# Editing a nanobody against a halobacterial death-on-curing protein

The target is a death-on-curing family protein from Halobacteria, possibly a single domain of it. The binder is a 119-residue nanobody.

Target sequence: MRYLSVDDVLTIHELIVEDDPETDPGVQHRSDIGYATGFIEAGAFGQKPETIHEKAFHLMRLLTANHPFVDGNKRTALSSTVAFYALNGFDFDYGNEIRTLLKQLATDESEVDQQAAIEQFEETAAPIDPDVQVAVLSFFDLEERARNDYPGSDQNEG

Starting nanobody: QVQLQESGGGLVQSGGSLRLSCAASRNIDSFYFIGWYRQAPGNQRELVASIIFELIIYYVDSVKGRFTISRDIAENTVYLQMNSLNPEDTAVYYCKGTIRVSGGTESYWGKGTQVTVSS

In silico complex, binder last:
Amino acid sequence: MRYLSVDDVLTIHELIVEDDPETDPGVQHRSDIGYATGFIEAGAFGQKPETIHEKAFHLMRLLTANHPFVDGNKRTALSSTVAFYALNGFDFDYGNEIRTLLKQLATDESEVDQQAAIEQFEETAAPIDPDVQVAVLSFFDLEERARNDYPGSDQNEG
Amino acid sequence: QVQLQESGGGLVQSGGSLRLSCAASRNIDSFYFIGWYRQAPGNQRELVASIIFELIIYYVDSVKGRFTISRDIAENTVYLQMNSLNPEDTAVYYCKGTIRVSGGTESYWGKGTQVTVSS
């Protein structure tokens, strides 16, 4: 299973800020991004999400409810969830029910029935177009490698 | 049914520029993937640039910094601005769009436009 890094979530947020001039930039609680990405991979405090749908729900929940950014938390959480599914071969074909859930998580997550939400995620996920999956994989792998690469590591000769 | 039509191809000298257009018969906001592919003679078709989930922009390494994908929602058109062209960019360029449908996705291809870069 492929996971988003903290830097991948930050990249998604930056794209959102660039796309919408009314969204204010800034990271408010960087450690909450690290907790979200770490929790879905390895678990914490004796709890570990097991299925991709459990992992995707908790990614959305933690990035939304903990408000790690100054602005654009819901959109960053949703886009990160879409990207997480896509890395693993799923298209998250969300509609108004997911948008309503996202608002509930942002307002008061204690009122969300987590089991019902995870079942909704499972019903919302569908097989992705393989060409789209390849493009998403390449975008995040290239972005992560570009931050850590030595000069000349992307030697594609025509 | 969705129709995609490419235009803007042609012959250009090395170092030159072209702008390709892909006109769609429906609102391009409905595409969760739209992108440009190219196919040179004897090669497989390769993804060159794409807009994914209306947010993520991908470029293959060989065109980074030279090509720019963009869209005009009001005109239902996707563009590929190609700068600093070299002979290895010579290919037929295709537009692809993917939409969500009941039970999955559907992809649509344009007929292609020839780009030829002379040395």
């Amino acid at each position: 299973m492929r996971y988003l890094s903290v830097d991948d979530v930050l990249t998604i947020h930056e794209l959102i800020v660039e796309d919408d001039p009314e969204t204010d930039p800034g990271v408010q609680h960087r450690s909450d991004i690290g907790y979200a990405t770490g929790f879905i991979e390895a678990g914490a405090f004796g709890q570990k999400p097991e299925t991709i749908h459990e992992k995707a729900f908790h990614l959305m929940r933690l990035l939304t409810a903990n408000h790690p950014f100054v602005d654009g938390n819901k959109r960053t959480a949703l886009s990160s969830t879409v990207a997480f599914y896509a890395l693993n071969g799923f298209d998250f074909d969300y509609g108004n029910e997911i948008r309503t859930l996202l608002k509930q998580l942002a307002t008061d997550e204690s009122e969300v029935d987590q089991q019902a939400a995870i079942e909704q995620f499972e019903e919302t996920a569908a097989p992705i177009d393989p060409d789209v999956q390849v493009a998403v994989l390449s975008f995040f792998d290239l972005e992560e490698r570009a931050r850590n690469d030595y000069p000349g590591s992307d030697q594609n000769e025509g | 049914q969705v129709q995609l039509q490419e235009s803007g191809g042609g012959l250009v000298q090395s170092g030159g520029s072209l702008r390709l257009s892909c006109a769609a018969s429906r609102n391009i906001d409905s595409f969760y993937f739209i992108g440009w592919y190219r196919q040179a003679p004897g090669n497989q078709r390769e993804l060159v640039a794409s807009i994914i989930f209306e947010l993520i922009i991908y470029y293959v390494d060989s065109v980074k910094g030279r090509f720019t994908i963009s869209r005009d929602i009001a005109e239902n058109t996707v563009y590929l601005q190609m700068n600093s062209l070299n002979p290895e960019d010579t290919a037929v360029y295709y537009c692809k769009g993917t939409i969500r449908v009941s039970g999955g996705t559907e992809s649509y291809w344009g007929k292609g436009t020839q780009v030829t870069v002379s040395s």

The site combines a largely nonpolar helical surface, including target L15, I16, V82, A86, V132, A135, V136 and F139, with the acidic target residues D91, D93, D129 and D131. The nanobody meets the helices mainly through CDR1 and CDR2, and the aspartates mainly through CDR3. Numbering runs sequentially along each chain and follows no antibody scheme.

Nothing here is measured: the structures and all changes in binding come from computation. Each design makes an edit to the parent sequence, the best nanobody so far, and is compared with it.

## R100Q

R100Q, in CDR3, is predicted to weaken binding. Arginine forms salt bridges with target D91 and D93. Glutamine still lies against D93 and hydrogen-bonds to the backbone of target F92, but this apparently does not make up for the lost pairing with the carboxylates. The parent keeps R100.

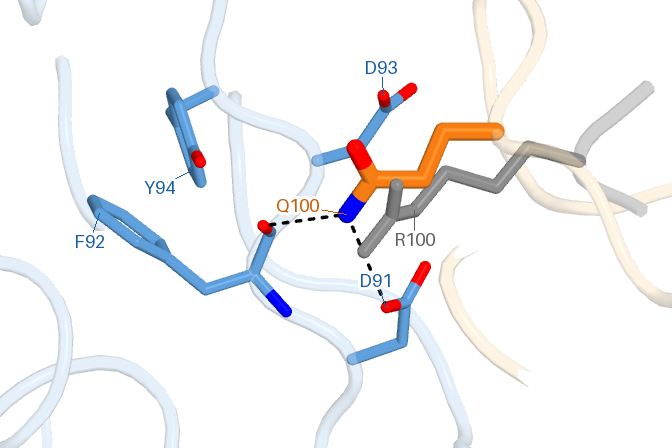
R100Q beside target D91, F92 and D93, with the old side chain gray, the new one orange and target residues blue. Throughout, dashed lines are the polar contacts of just the one model drawn; a bond that most other predictions lack is treated as absent in the text.

## Y58D

The CDR2 edit Y58D is predicted to strengthen binding. Tyrosine rests against target S138, whereas the shorter aspartate meets target F139. Binder R100 adds packing against target D91, while binder Y37 loses its hydrogen bond to target D131. These shifts do not readily explain the gain. Y58D enters the parent sequence.

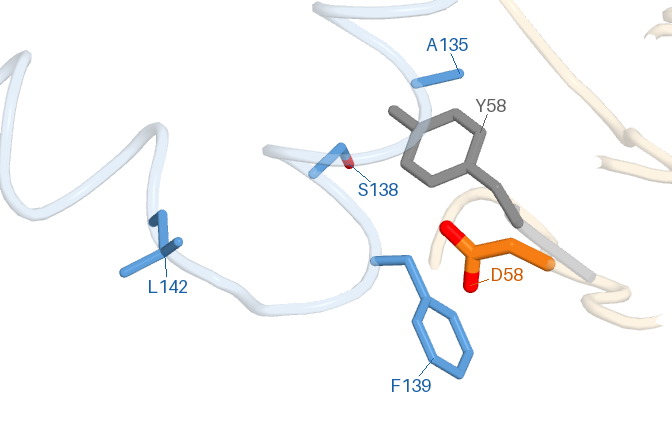
Y58D near target A135, S138 and F139.

## L55E

With L55E, also in CDR2, predicted binding weakens sharply. Leucine nestles against target L15, I16 and D19. Glutamate gives up that packing for a hydrogen bond to target S79. A carboxylate probably fits poorly beside nonpolar side chains and an aspartate of like charge. L55 stays.

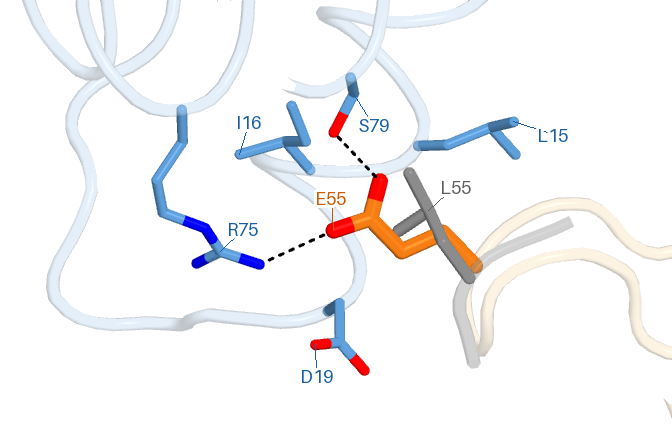
L55E with target L15, I16, D19 and S79.

## R100M

R100M is predicted to weaken binding greatly. Methionine lies along target D91 and D93, as arginine does, but forms no salt bridges. Its larger penalty than glutamine's suggests that covering these carboxylates without offering a polar partner is costly. The edit is dropped.

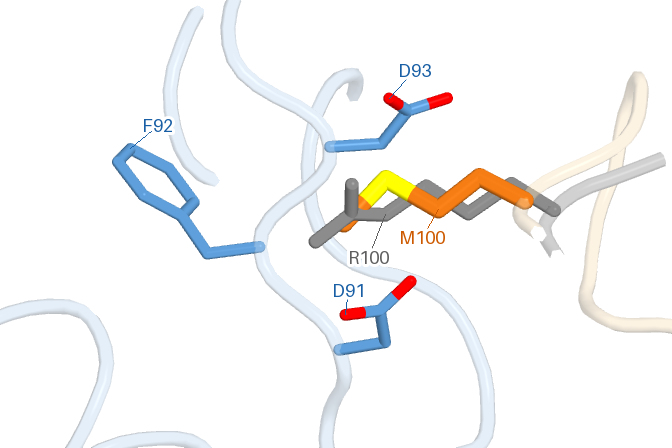
R100M next to target D91 and D93.

## D58A

Shortening the CDR2 aspartate with D58A weakens predicted binding. Aspartate sits against target F139, while alanine only grazes it and target A135. The hydrogen bond from binder Y37 to target D131 returns, but evidently does not compensate for removing the carboxylate. D58 is retained.

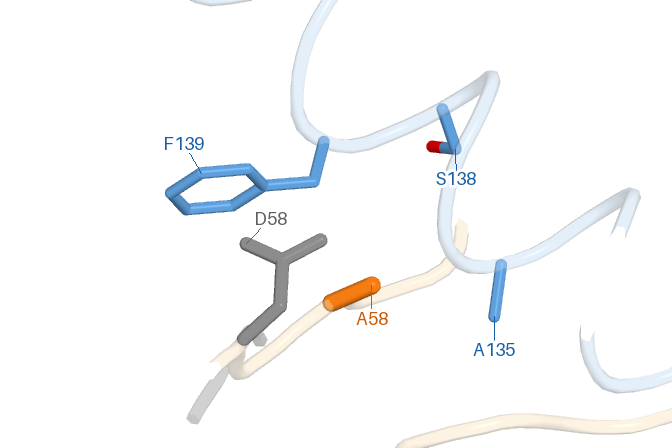
D58A near target A135 and F139.

## F33W

F33W, in CDR1, is predicted to weaken binding severely. Phenylalanine fits against target V132 and A135. With tryptophan, the nanobody cannot be placed reliably on the target, so its contacts are unknown. The larger ring may not fit against this helix. The parent keeps F33.

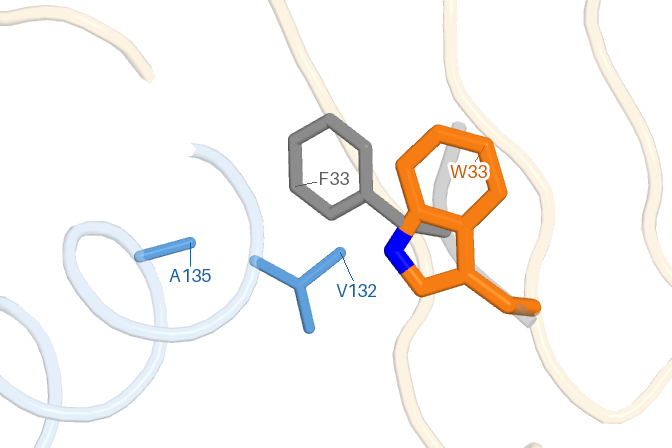
F33W beside target V132 and A135.

## T98V

Predicted binding strengthens with T98V in CDR3. Threonine hydrogen-bonds to target D129 and touches both it and target V132. Valine, nearly the same shape with a methyl in place of the hydroxyl, keeps the packing and loses the bond. Binder S107 also stops bonding to D129. A nonpolar neighbor for V132 seems to be worth more than these bonds. The parent now carries Y58D+T98V.

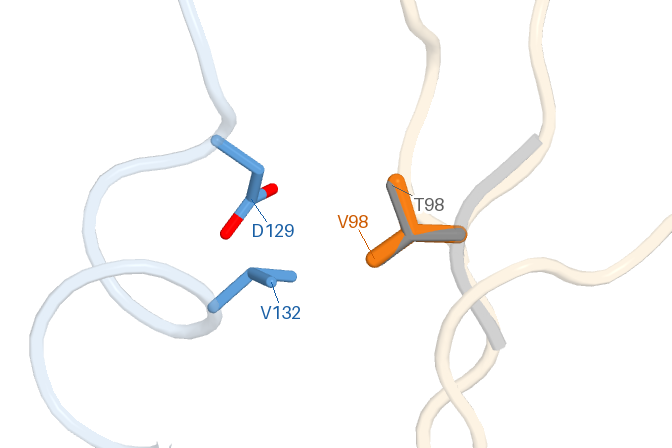
T98V against target D129 and V132.

## E106D

E106D is predicted to leave binding about the same. Neither acidic side chain makes a lasting contact with the target from this CDR3 position, so a change in length has little to act on. The parent is unchanged.

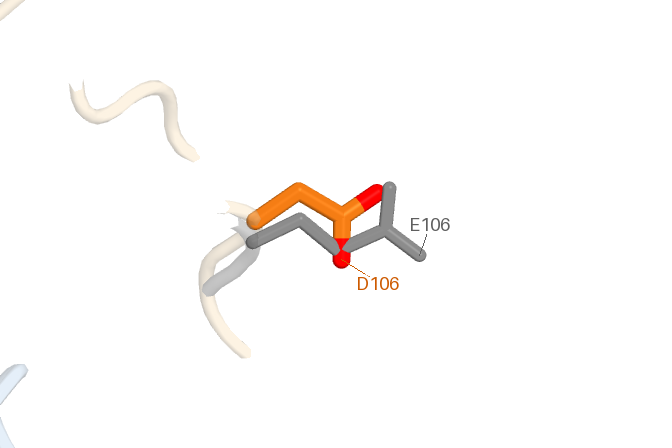
E106D, with no target residue close enough to draw.

## I28L

The CDR1 edit I28L makes little predicted difference to binding. Neither isomer engages the target consistently. Binder K96 loses its packing against target D131, at no evident cost. I28 remains.

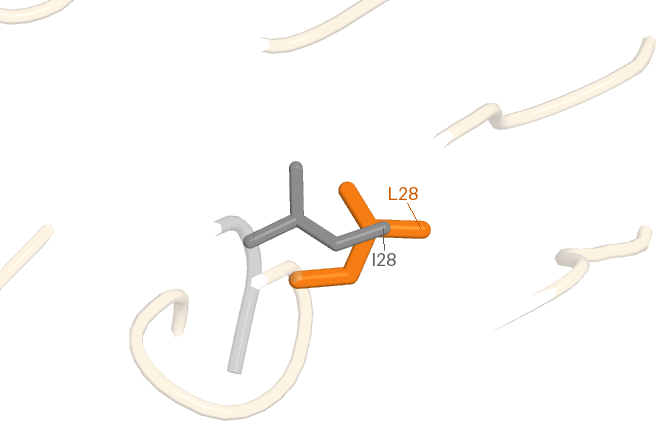
I28L, with no target residue within drawing range.

## L55G

A large predicted weakening of binding follows L55G. Glycine removes the CDR2 side chain that covers target L15, I16 and D19, and no dependable binding arrangement emerges. Added loop flexibility may contribute, but the glutamate and glycine results together point to a need for nonpolar bulk here. L55 is kept.

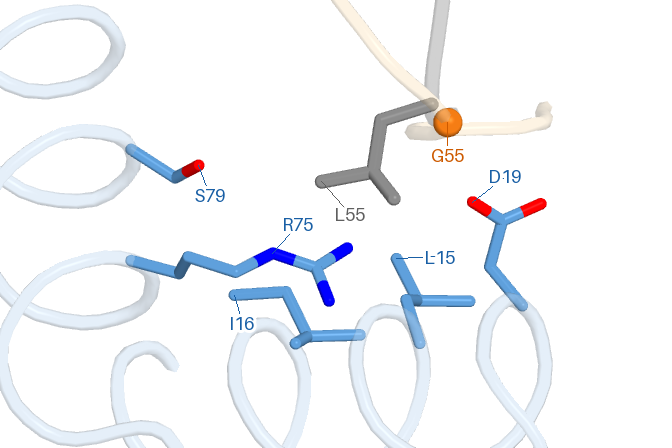
L55G near target L15, I16 and D19.

## I57H

I57H leaves predicted binding essentially unchanged. Isoleucine and histidine both merely brush target F139, which probably explains why this CDR2 position tolerates such different chemistry. Binder K96 again loses packing against target D131. The edit is not carried forward.

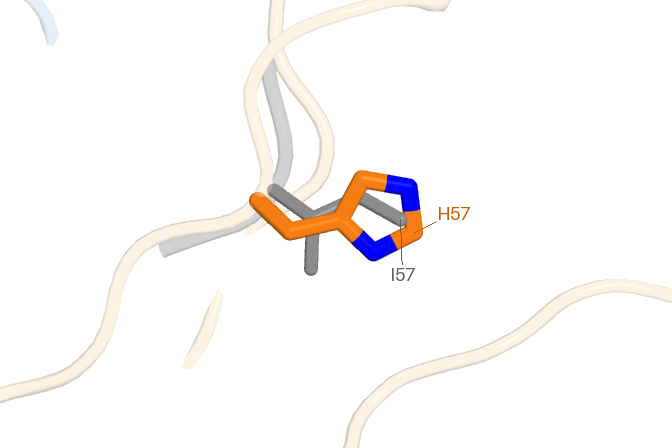
I57H, with no target residue near enough to show.

## I52V

I52V, in CDR2, is predicted to weaken binding markedly. Isoleucine presses against target A135 and V136, while valine, one carbon smaller, only skims them and target V132. Both side chains are nonpolar and branched, so the loss most likely reflects reach. The parent retains I52.

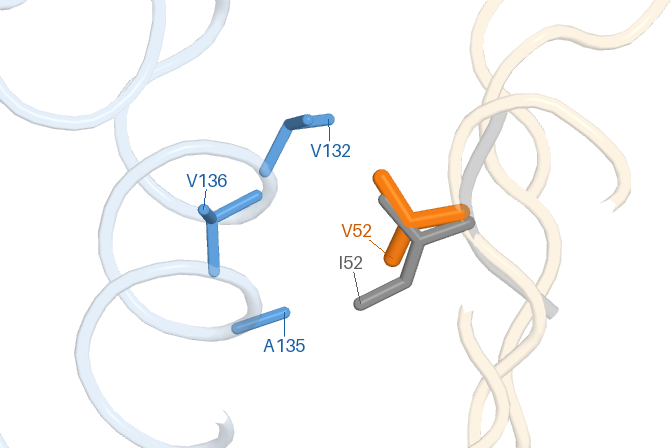
I52V facing target V132, A135 and V136.

## D58N

For D58N, the prediction is weaker binding. Asparagine preserves aspartate's shape and its contact with target F139, but is neutral. Elsewhere, packing is lost between binder F33 and target A135, and between binder K96 and target D131. The charge may matter, although D58 has no salt bridge to explain why. D58 stays.

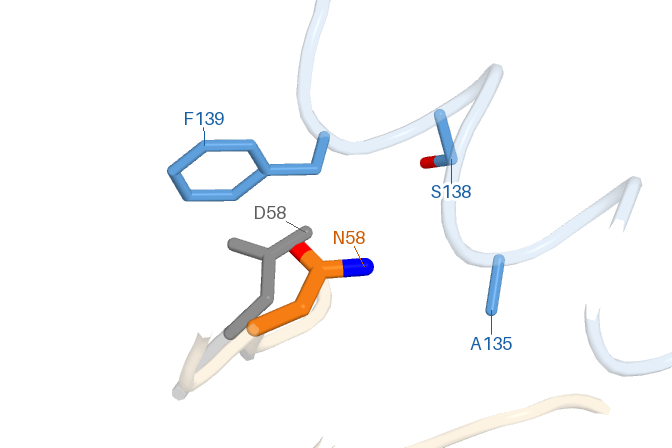
D58N beside target S138 and F139.

## D58T

D58T is likewise predicted to weaken binding. Threonine still meets target F139, and binder F33 and K96 lose the same packing as with asparagine. Touching F139 is thus not enough to match aspartate, which outperforms all the neutral residues tried here. The edit is set aside.

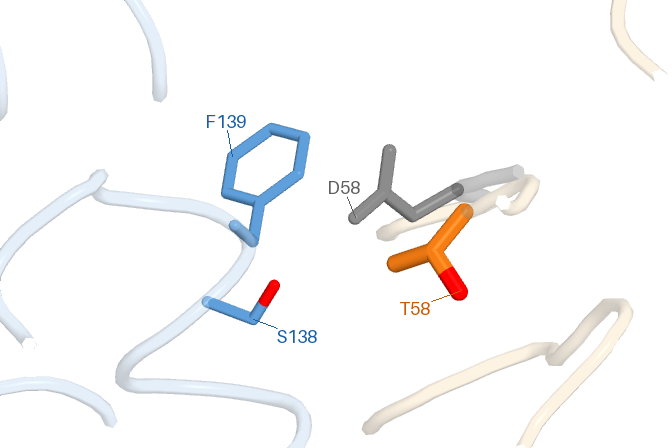
D58T near target S138 and F139.

## R100N

R100N is predicted to have little net effect on binding. Asparagine gives up the salt bridges to target D91 and D93, but lies against D93 and hydrogen-bonds to it. Binder T105 gains contact with D91, while binder F33 loses contact with target A135.

Positive charge therefore looks replaceable. Arginine and asparagine both bond to D93, whereas glutamine and methionine, tested on earlier parents, do not, which may explain the pattern. With no gain, the parent keeps R100.

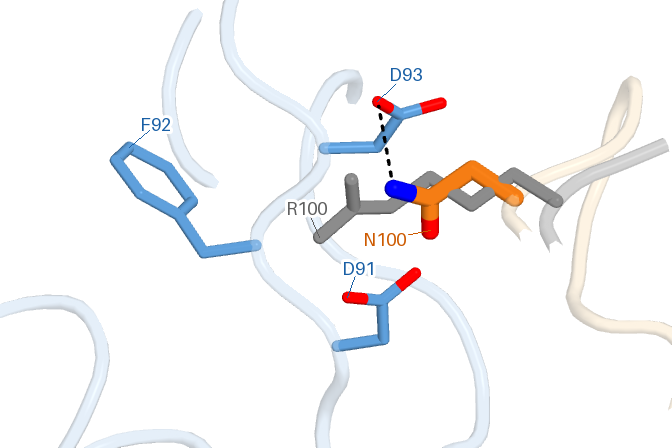
R100N alongside target D91 and D93.

## F33M

Binding is predicted to weaken substantially with F33M. Methionine keeps phenylalanine's contact with target V132 but misses target A135. Binder F53 gains contact with V132 and binder T105 hydrogen-bonds to target D129, while binder K96 loses packing against target D131. Since both a flexible chain and a larger ring fare badly, the position seems to need phenylalanine's size and shape. F33 remains.

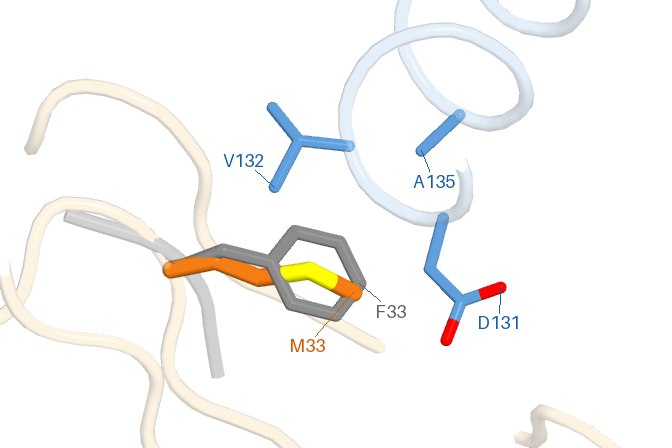
F33M with target D131, V132 and A135.

## V98P

V98P greatly weakens predicted binding. Proline stays against target D129 but loses valine's contact with target V132. Binder S107 regains its hydrogen bond to D129, while binder F53 and L55 lose contact with target V136 and D19, respectively. Proline also restricts the backbone and lacks an amide hydrogen, so it may distort CDR3. The parent keeps V98.

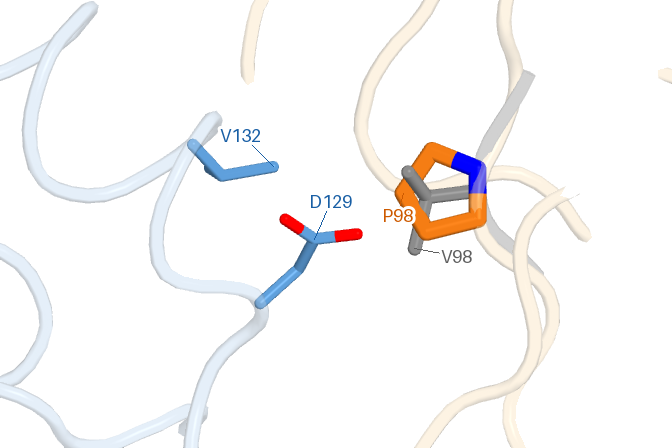
V98P beside target D129 and V132.

## T105S

The CDR3 edit T105S is predicted to strengthen binding. Threonine lightly touches target D91, P127 and D129, and the smaller serine just as lightly touches target P127, I128 and D129. Binder F53 loses contact with target V136. These contacts offer no clear reason for the gain. T105S joins the parent sequence.

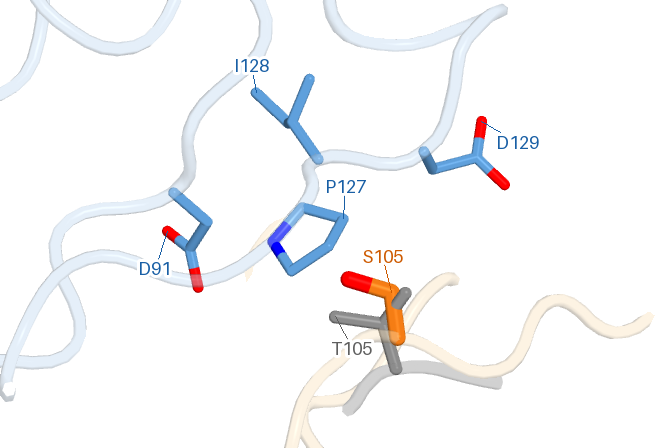
T105S near target D91, P127, I128 and D129.

## The resulting nanobody

The best design overall is Y58D+T98V+T105S. It is predicted to bind much more strongly than the starting nanobody, and its interface is modelled with confidence.

Final nanobody: QVQLQESGGGLVQSGGSLRLSCAASRNIDSFYFIGWYRQAPGNQRELVASIIFELIIDYVDSVKGRFTISRDIAENTVYLQMNSLNPEDTAVYYCKGVIRVSGGSESYWGKGTQVTVSS

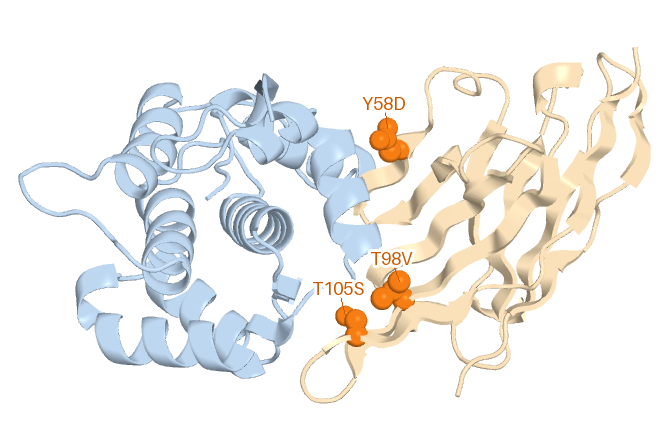
The final complex, with the target pale blue, the binder pale orange and the side chains changed by Y58D+T98V+T105S as orange spheres.

## What this target wants from a binder

The predictions favor closely fitted nonpolar side chains over the helices: binder F33 against target V132, I52 against target A135 and V136, L55 against target L15 and I16, and V98 against target V132. They disfavor shortening I52, swapping F33 for a larger ring or a flexible chain, placing an acid or glycine at 55, and putting proline at 98.

At the acidic patch, the predictions favor a side chain at binder position 100 that bonds to target D93. Arginine and asparagine serve about equally, glutamine less well and methionine poorly. They also favor aspartate at binder position 58 and serine at 105, for reasons the contacts leave open. The edits tried at binder positions 28, 57 and 106 make little difference.

Other modelled contacts complete the interface, though no edit tests them. Binder K96 forms salt bridges with target D129 and D131, and binder Y32 lies against target D91, I128 and V132 while hydrogen-bonding to the D129 backbone. Binder L47 meets target A135, binder F53 covers target V82 and A86, and binder I56 rests against target F139.